Tuning a minibinder against an acetyl esterase

The target, an acetyl esterase from Pseudomonadota: MALDPLVKEFLDQQPPLSPPWEQSEAEARAGFREMVKANGPKDVPIGKVETLTIAGPGGPLALRLYTPVAAGSEALPALVFFHGGAFRVGDFESHETLCREFAGEAGCRVIAVDYRLAPEHPFPAAYDDAYAALGYIEANAAALGIDPNRIAVGGDSAGGALAAAICQRAKAEAGATIVYQLLLFPVTQLGGGFPSMQKYAEGFQLERVPLEYCYKLYASESQWRDPKLSPLLASDLSGLPPAYVMLAEYDVLHDEGLAYGEKLRAAGVTVTIAEHPGMIHDFILFGARFPQARASLVEAAKALKGVFDTI

The starting binder, 69 residues long: IPIGQPTEPQIMALADEAEGFIVEYKTGGRDEYVEWYVKRDLREIRNILKVVDAPRAAARYRALLREFA

A model of the two together, with the target as the first chain:
């Protein structure tokens, strides 16, 4: 399908990309945060936002808890959320409005995890932080106002890789009960050579060479086939939680995300694969620019709410 | 190039930058990071030329495409 006209307008108005190898980590992180905030929706309602610190595997680990406006005193279902940013960028602020939107639209508490980033903390730091956060949240669910029987995990891009990998680890270790995986434009195989990586390599915001540079900061290429990095490469996906896999057409990650959704289905997992023709990677972050961003987020949140309401 | 309508000298300066990267790419072992800069600059010039009437810059752009090929 042709590129969405509003997406085309947005891309045509962007300043030339500053490549990640020219930026300090501070510059890259601030630039990403500012870009998402400038193009995201404003004034998204929320009931309460709290920040807490837990003991993580590498030291203090911050969590941010989003409580929807209509929350009473009852325990709510929860979405444990891992932000995108190619394992190098992203923070609470870059994904603030997305977390608020899911909390409101799914009627759940959202817990964003401020996991350690590359290059200061290469693999497995982010993976270990994501798993430790999930374990803490389940173990302390009552104190957090969370129903421990209705915990989902989710994330966008690199955060989708973490969500997928954490589902696999929880199954393998008989760890926390996870009822749903919300995989938004997920990374599923580093260096997988899928056709979409070449077809959309330049000009659609997420670009191959910059992305692979960030992958090399996160892990050596010899590690890229590890299922903890590349969840698509796990040998057995049976018994994993039901999944929502959101995909954009004009995305280097499209084909690997589709392949993961299909592999989950082949293993007997219930999977919704939501294709978005004419859209780009992570477009749901840009609700101030694209009406489709809001519509697609609401659709995913309804699926999540539906799961929570049936348990 | 800044937001607003670039002047033809500004477009030509960007073309000079692109040509420098093309030369570096072709003489320096076809490094993929250098290639990335070539493609970025050529795409920016192309997008400017969609909205700015600059015949000399347009001719220069087509020559750069041939040189890069």
């Amino acid at each position: 399908m042709a590129l969405d006209p509003l997406v085309k307008e947005f891309l045509d108005q962007q300043p030339p990309l500053s490549p990640p190898w020219e930026q300090s980590e501070a510059e890259a992180r601030a630039g990403f945060r500012e870009m998402v905030k400038a193009n995201g929706p404003k004034d998204v309602p929320i009931g309460k936002v709290e920040t807490l610190t837990i003991a993580g595997p590498g030291g203090p680990l911050a969590l941010r808890l989003y409580t929807p406006v209509a929350a009473g005193s009852e325990a709510l279902p929860a979405l444990v959320f891992f932000h995108g940013g190619a394992f190098r960028v992203g923070d609470f602020e870059s994904h603030e409005t997305l977390c608020r939107e899911f909390a409101g639209e799914a009627g759940c508490r959202v817990i964003a995890v401020d996991y350690r980033l590359a290059p200061e903390h290469p693999f497995p730091a982010a993976y270990d932080d994501a798993y430790a956060a999930l374990g803490y949240i389940e173990a302390n669910a009552a104190a957090l106002g969370i129903d421990p029987n209705r915990i989902a995990v989710g994330g966008d891009s690199a955060g989708g890789a973490l969500a997928a990998a954490i589902c696999q680890r929880a199954k393998a270790e008989a760890g926390a009960t996870i009822v749903y995986q919300l995989l938004l434009f997920p990374v599923t195989q580093l260096g997988g050579g899928f056709p979409s990586m070449q077809k959309y390599a330049e000009g659609f915001q997420l670009e191959r060479v910059p992305l692979e540079y960030c992958y090399k900061l996160y892990a050596s290429e010899s590690q890229w086939r590890d299922p903890k990095l590349s969840p698509l490469l796990a040998s057995d996906l049976s018994g994993l939680p039901p999944a929502y896999v959101m995909l954009a057409e004009y995305d280097v990650l499209h084909d690997e995300g589709l392949a993961y959704g299909e592999k989950l289905r082949a293993a007997g997992v219930t999977v919704t694969i939501a294709e978005h023709p004419g859209m780009i990677h992570d477009f749901i972050l840009f609700g101030a620019r694209f009406p489709q961003a809001r519509a697609s987020l609401v659709e995913a949140a309804k699926a999540l709410k539906g799961v929570f309401d049936t348990i | 190039i800044p937001i607003g309508q670039p002047t033809e000298p500004q477009i030509m300066a960007l073309a000079d930058e692109a040509e420098g990267f093309i030369v570096e790419y072709k003489t320096g072992g076809r490094d993929e990071y250098v290639e990335w800069y070539v493609k970025r600059d050529l795409r920016e010039i192309r997008n400017i030329l969609k909205v700015v009437d600059a015949p000399r810059a347009a001719a220069r752009y087509r020559a750069l495409l041939r040189e890069f090929a």

The site has two parts. One runs from the target's Asp12 to Glu22, taking in a proline-rich loop and Trp21. The other spans Glu202 to Lys216, mixing charged side chains with nonpolar Val209 and Pro210. The binder faces both with its second helix. Every structure and outcome here is predicted by computer, and none has been measured. Each candidate adds mutations to the best design so far and is compared with it.

1. What happens when the binder takes Tyr33Val and Arg43Gln? The candidate is expected to be a weaker binder. Tyr33 rests against the target's Trp21, Val209 and Tyr213, while the shorter valine reaches only Trp21. Gln43 gives up arginine's salt bridge to the target's Glu207 and its contact with Gly203. Either loss could be responsible.

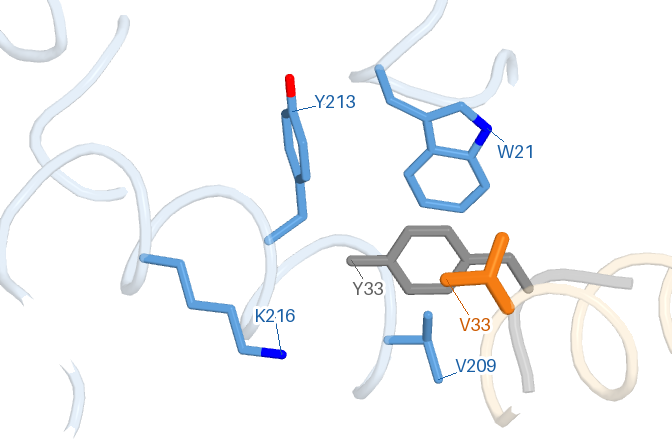
Tyr33Val near target Trp21, Val209 and Tyr213, with the old side chain gray, the new one orange and target residues blue. Here and below, any dashes link polar atoms that lie close in one sampled model; the discussion ignores those that don't recur across predictions.

2. How do Trp36Phe and Tyr37Trp fare? Predicted binding is far weaker, and no reliable pose emerges. The binder's Trp36 normally touches the target's Leu17, Pro19, Trp21, Val209 and Pro210, and hydrogen-bonds to Glu207, which phenylalanine cannot do. Tryptophan at 37 also replaces a tyrosine that hydrogen-bonds to the target's Trp21 and Glu22.

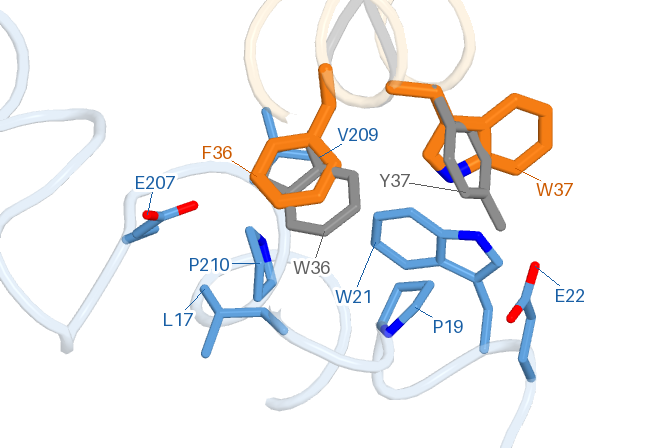
Trp36Phe and Tyr37Trp overlaid on the earlier pose, near target Pro19, Trp21 and Glu207.

3. What about Glu32Tyr with Tyr37Phe? This is expected to be a much weaker binder, with no dependable placement on the target. Tyrosine at 32 lacks the charge for glutamate's salt bridge to the target's Arg208, and phenylalanine at 37 keeps the ring but drops the hydroxyl. Losing these polar links may matter, though their effects cannot be separated.

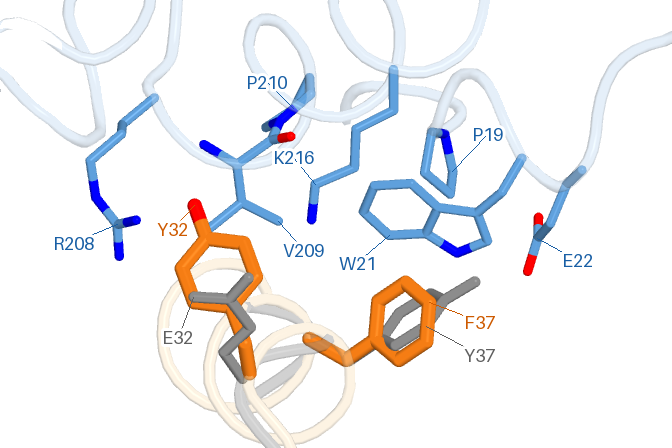
Tyr37Phe and Glu32Tyr overlaid on the earlier pose, near target Trp21, Glu22 and Arg208.

4. Where do Arg43Gln and Lys50Glu lead? They give a far weaker predicted binder whose position is uncertain. The binder's Lys50 lies near the target's Lys8, so reversing its charge should relieve a repulsion. Any such benefit is hidden in a candidate that also gives up the charge Arg43 offers to the target's Glu207.

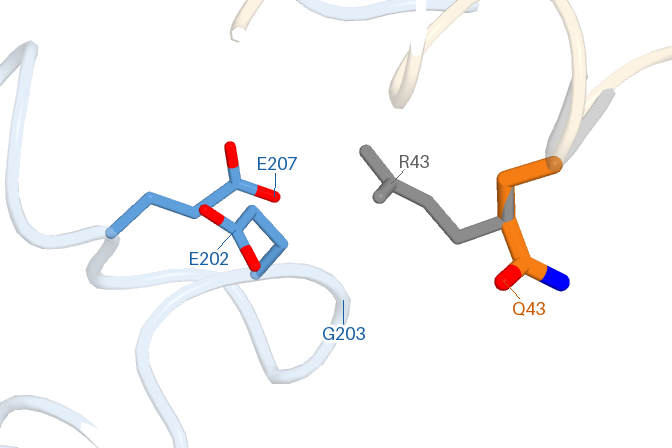
Arg43Gln overlaid on the earlier pose, near target Glu202, Gly203 and Glu207.

5. And Glu32Thr together with Tyr33Trp? Expected binding falls sharply, leaving no trustworthy pose. Threonine cannot form a salt bridge with the target's Arg208, and tryptophan may be too bulky for tyrosine's place among the target's Trp21, Val209 and Tyr213.

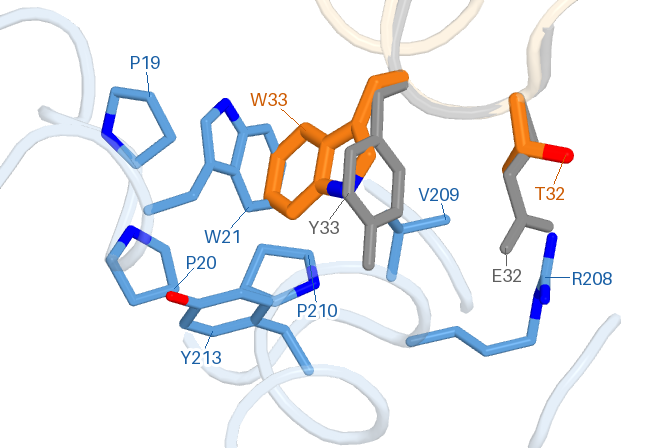
Tyr33Trp and Glu32Thr overlaid on the earlier pose, near target Trp21, Arg208 and Tyr213.

6. What comes of Tyr37Leu, Arg43Tyr and Asn47Asp? The trio is expected to bind far more weakly, and its pose is unresolved. Leucine cannot make Tyr37's hydrogen bonds, and tyrosine lacks Arg43's charge. The binder's Asn47 only grazes the target's Asp12, but aspartate there could bring two negative charges together.

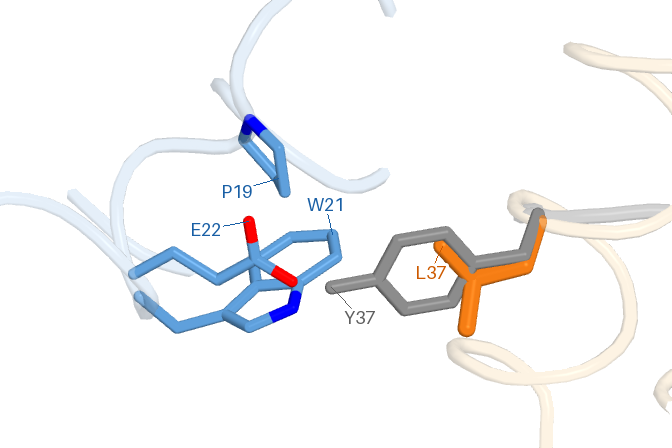
Tyr37Leu overlaid on the earlier pose, near target Pro19, Trp21 and Glu22.

7. How does Tyr33Asn pair with Tyr37Trp? A much weaker binder is predicted, without a credible pose. Both original tyrosines lean on the target's Trp21. Small, polar asparagine is probably a poor cover for that nonpolar surface, and tryptophan changes the neighbouring fit at the same time.

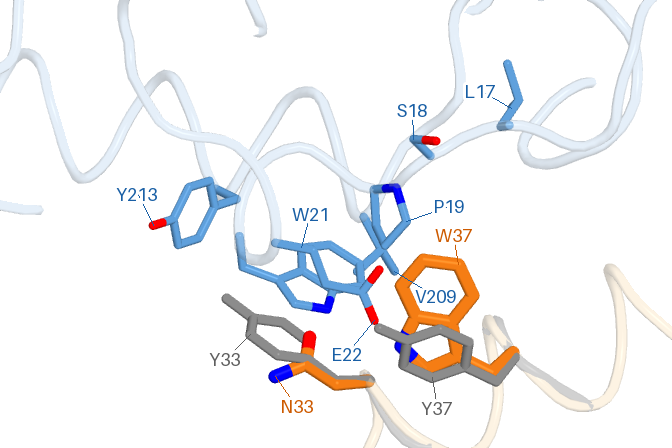
Tyr37Trp and Tyr33Asn overlaid on the earlier pose, near target Trp21, Glu22 and Val209.

8. What if Tyr37Trp comes with Glu44Leu? This candidate is expected to be a weaker binder. Trp37 touches the target's Pro19 and Glu22 but loses contact with Trp21 and both of tyrosine's hydrogen bonds, a plausible cost. Leu44 meets the target's Pro16, as glutamate does. Elsewhere, the binder's Glu32 gains a salt bridge to Lys216, while its Lys39 stops packing against Glu202.

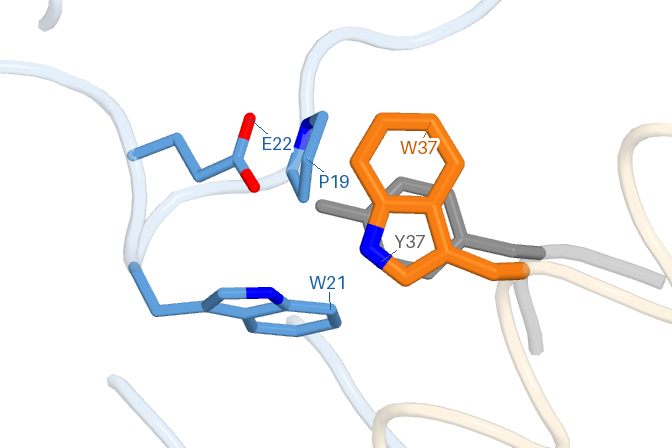
Tyr37Trp near target Pro19, Trp21 and Glu22.

9. What do Tyr33His, Tyr37Trp and Glu44Gln do together? They make the binder far weaker in prediction. Trp37 again lacks the hydrogen bonds, and Gln44 stays on the target's Pro16. His33 holds on to the target's Trp21 but loses Val209 and Tyr213, which may explain the larger drop here than with the previous candidate.

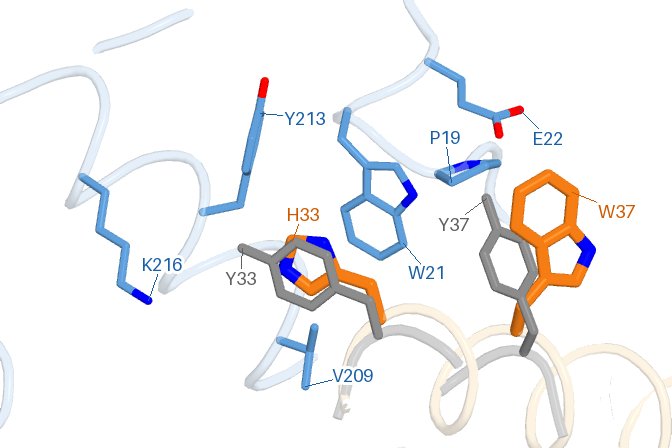
Tyr37Trp and Tyr33His near target Trp21, Glu22, Val209 and Tyr213.

10. How about Tyr37Val and Arg40Leu? Much weaker binding is expected, and the binder finds no convincing position. Neither new side chain can hydrogen-bond, whereas Tyr37 bonds to the target's Trp21 and Glu22, and Arg40 to the backbone of its Leu17. That may leave this stretch poorly anchored.

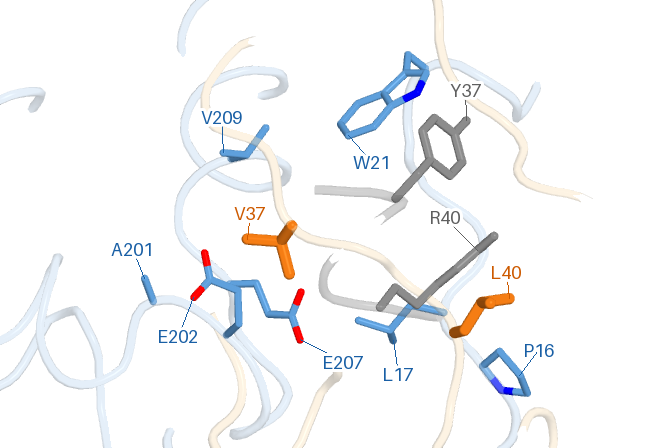
Tyr37Val and Arg40Leu overlaid on the earlier pose, near target Pro16, Leu17 and Trp21.

11. What follows from Lys39Asn, Arg43Gln and Lys50Arg? The result is expected to be a far weaker binder, with its pose in doubt. The first two mutations remove the positive charges that pair with the target's Glu202 and Glu207, a likely penalty on this acidic loop. Arginine at 50 keeps the charge that sits near the target's Lys8.

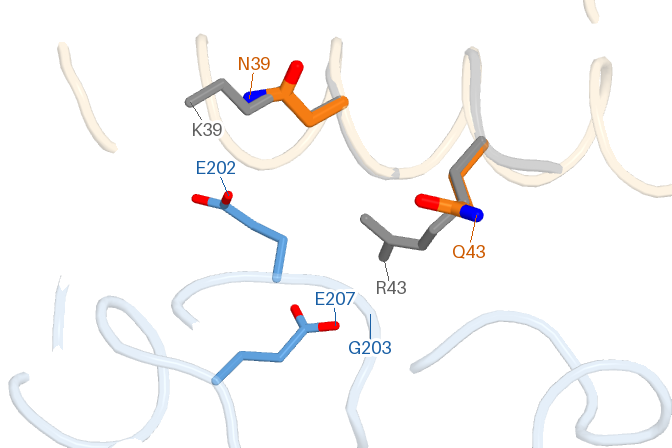
Arg43Gln and Lys39Asn overlaid on the earlier pose, near target Glu202 and Glu207.

12. What is the effect of Tyr37Gln with Glu44Tyr? The candidate is expected to be a stronger binder and becomes the best design so far. Gln37 loses the target's Trp21 but keeps the Pro19 contact and a hydrogen bond to Glu22. Tyr44 takes over glutamate's contact with the target's Pro16, which the binder's Arg40 now touches too. Aromatic rings stack well on proline, so Tyr44 may drive the gain, though it is not tested alone.

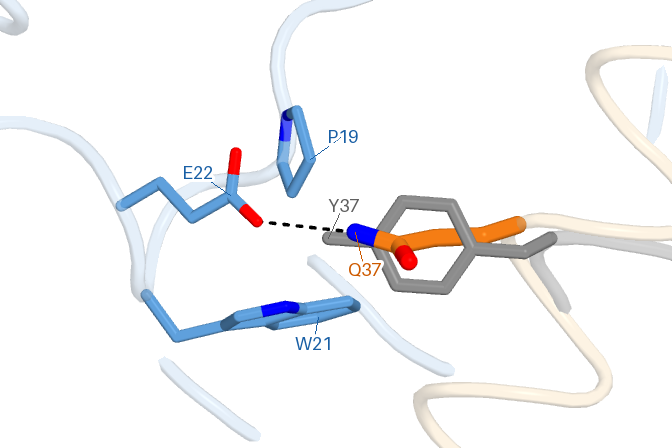
Tyr37Gln near target Pro19, Trp21 and Glu22.

13. What do Ala13Glu, Glu17Lys and Gln37Tyr bring? A stronger binder is expected, and all three carry forward alongside Tyr44. The restored Tyr37 packs against the target's Pro19, Trp21 and Glu22 and hydrogen-bonds to the last two. The binder's Asn47 also gains a hydrogen bond to the backbone of Asp12. Glu13 and Lys17, on the binder's first helix, have no lasting target contact before or after mutation, but opposite charges one turn apart could steady that helix.

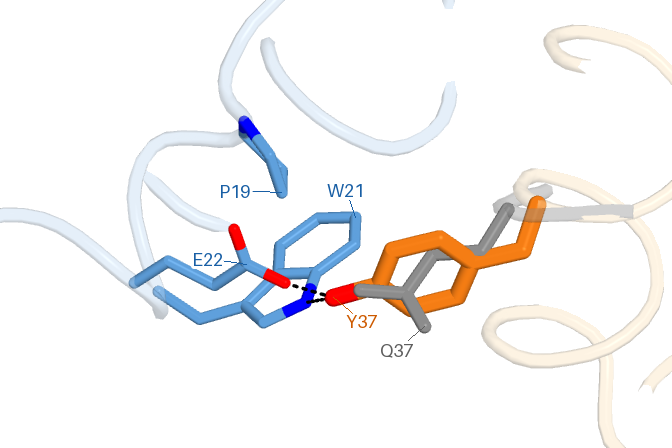
Gln37Tyr near target Pro19, Trp21 and Glu22.

14. How does the binder respond to Phe21Tyr and Asp41Met? Predicted binding strengthens, making this the best design so far. Neither old residue touches the target consistently. Now Tyr21 hydrogen-bonds to the target's Glu22 and Met41 lies against its Pro16, and either could help. The interface also shifts: the binder's Leu14 reaches Pro16, its Trp36 trades Leu17 and Pro19 for packing on Glu207, and its Tyr37 swaps the hydrogen bond to Trp21 for one to the Leu17 backbone.

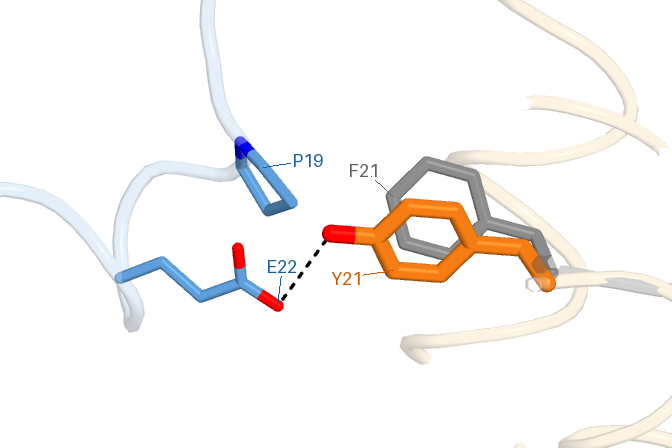
Phe21Tyr near target Pro19 and Glu22, with the old binder overlaid on the new pose.

15. What happens with Val34Ala, Arg40Met and Arg43Leu? This is expected to be a far weaker binder. Arg40 touches the target's Pro16 and by now hydrogen-bonds to the Gln14 backbone, whereas Met40 lies against Glu202 and Glu207. Leu43 loses the Glu207 salt bridge, and Ala34 a faint contact with the target's Trp21. The binder's Leu14, Tyr37 and Asn47 also lose packing on Pro16, Leu17 and Asp12 respectively, suggesting that the arginines help seat the whole interface.

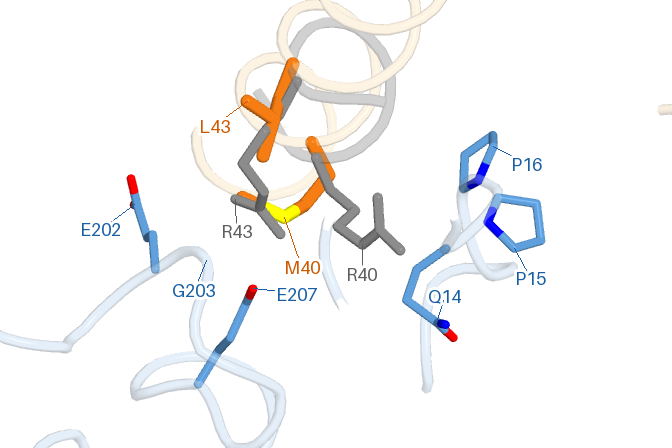
Arg40Met and Arg43Leu near target Gln14, Pro16, Glu202 and Glu207.

The best design overall is candidate 14, carrying Ala13Glu, Glu17Lys, Phe21Tyr, Asp41Met and Glu44Tyr. Its interface is modelled with confidence, and it is expected to bind far more strongly than the starting design.

Its sequence: IPIGQPTEPQIMELADKAEGYIVEYKTGGRDEYVEWYVKRMLRYIRNILKVVDAPRAAARYRALLREFA

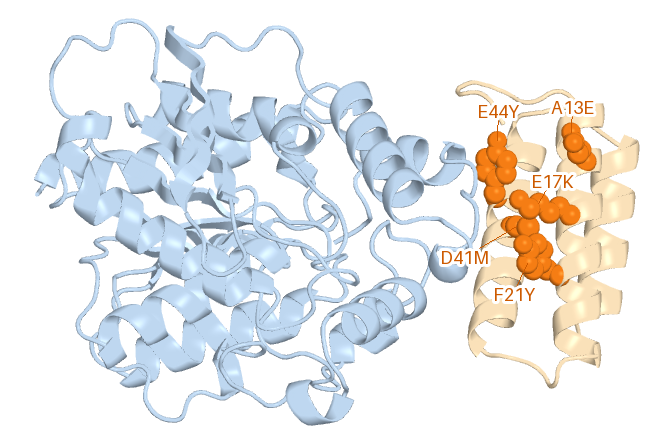
The final complex, with the target pale blue, the binder pale orange and side chains that differ from the start as orange spheres.

So what does this target want? Mutations always come in groups here, so single positions are judged by inference. The predictions favor an aromatic core on the binder: Tyr33 and Trp36 over the target's Trp21 and Val209, and Tyr37 packing and hydrogen-bonding along the neighbouring loop. They also favor covering the target's Pro16 with Tyr44, Met41 and Leu14, and offering its Glu22 a hydrogen-bond donor such as Tyr21.

Around that core, the predictions favor matched charges, with the binder's Glu32 facing Arg208, Lys39 facing Glu202 and Arg43 facing Glu207. The binder's Arg40 and Asn47 add hydrogen bonds to the target's Gln14 and Asp12. They argue against neutralizing those charged binder residues, replacing Tyr33 or Trp36, or putting tryptophan or a purely nonpolar side chain at position 37.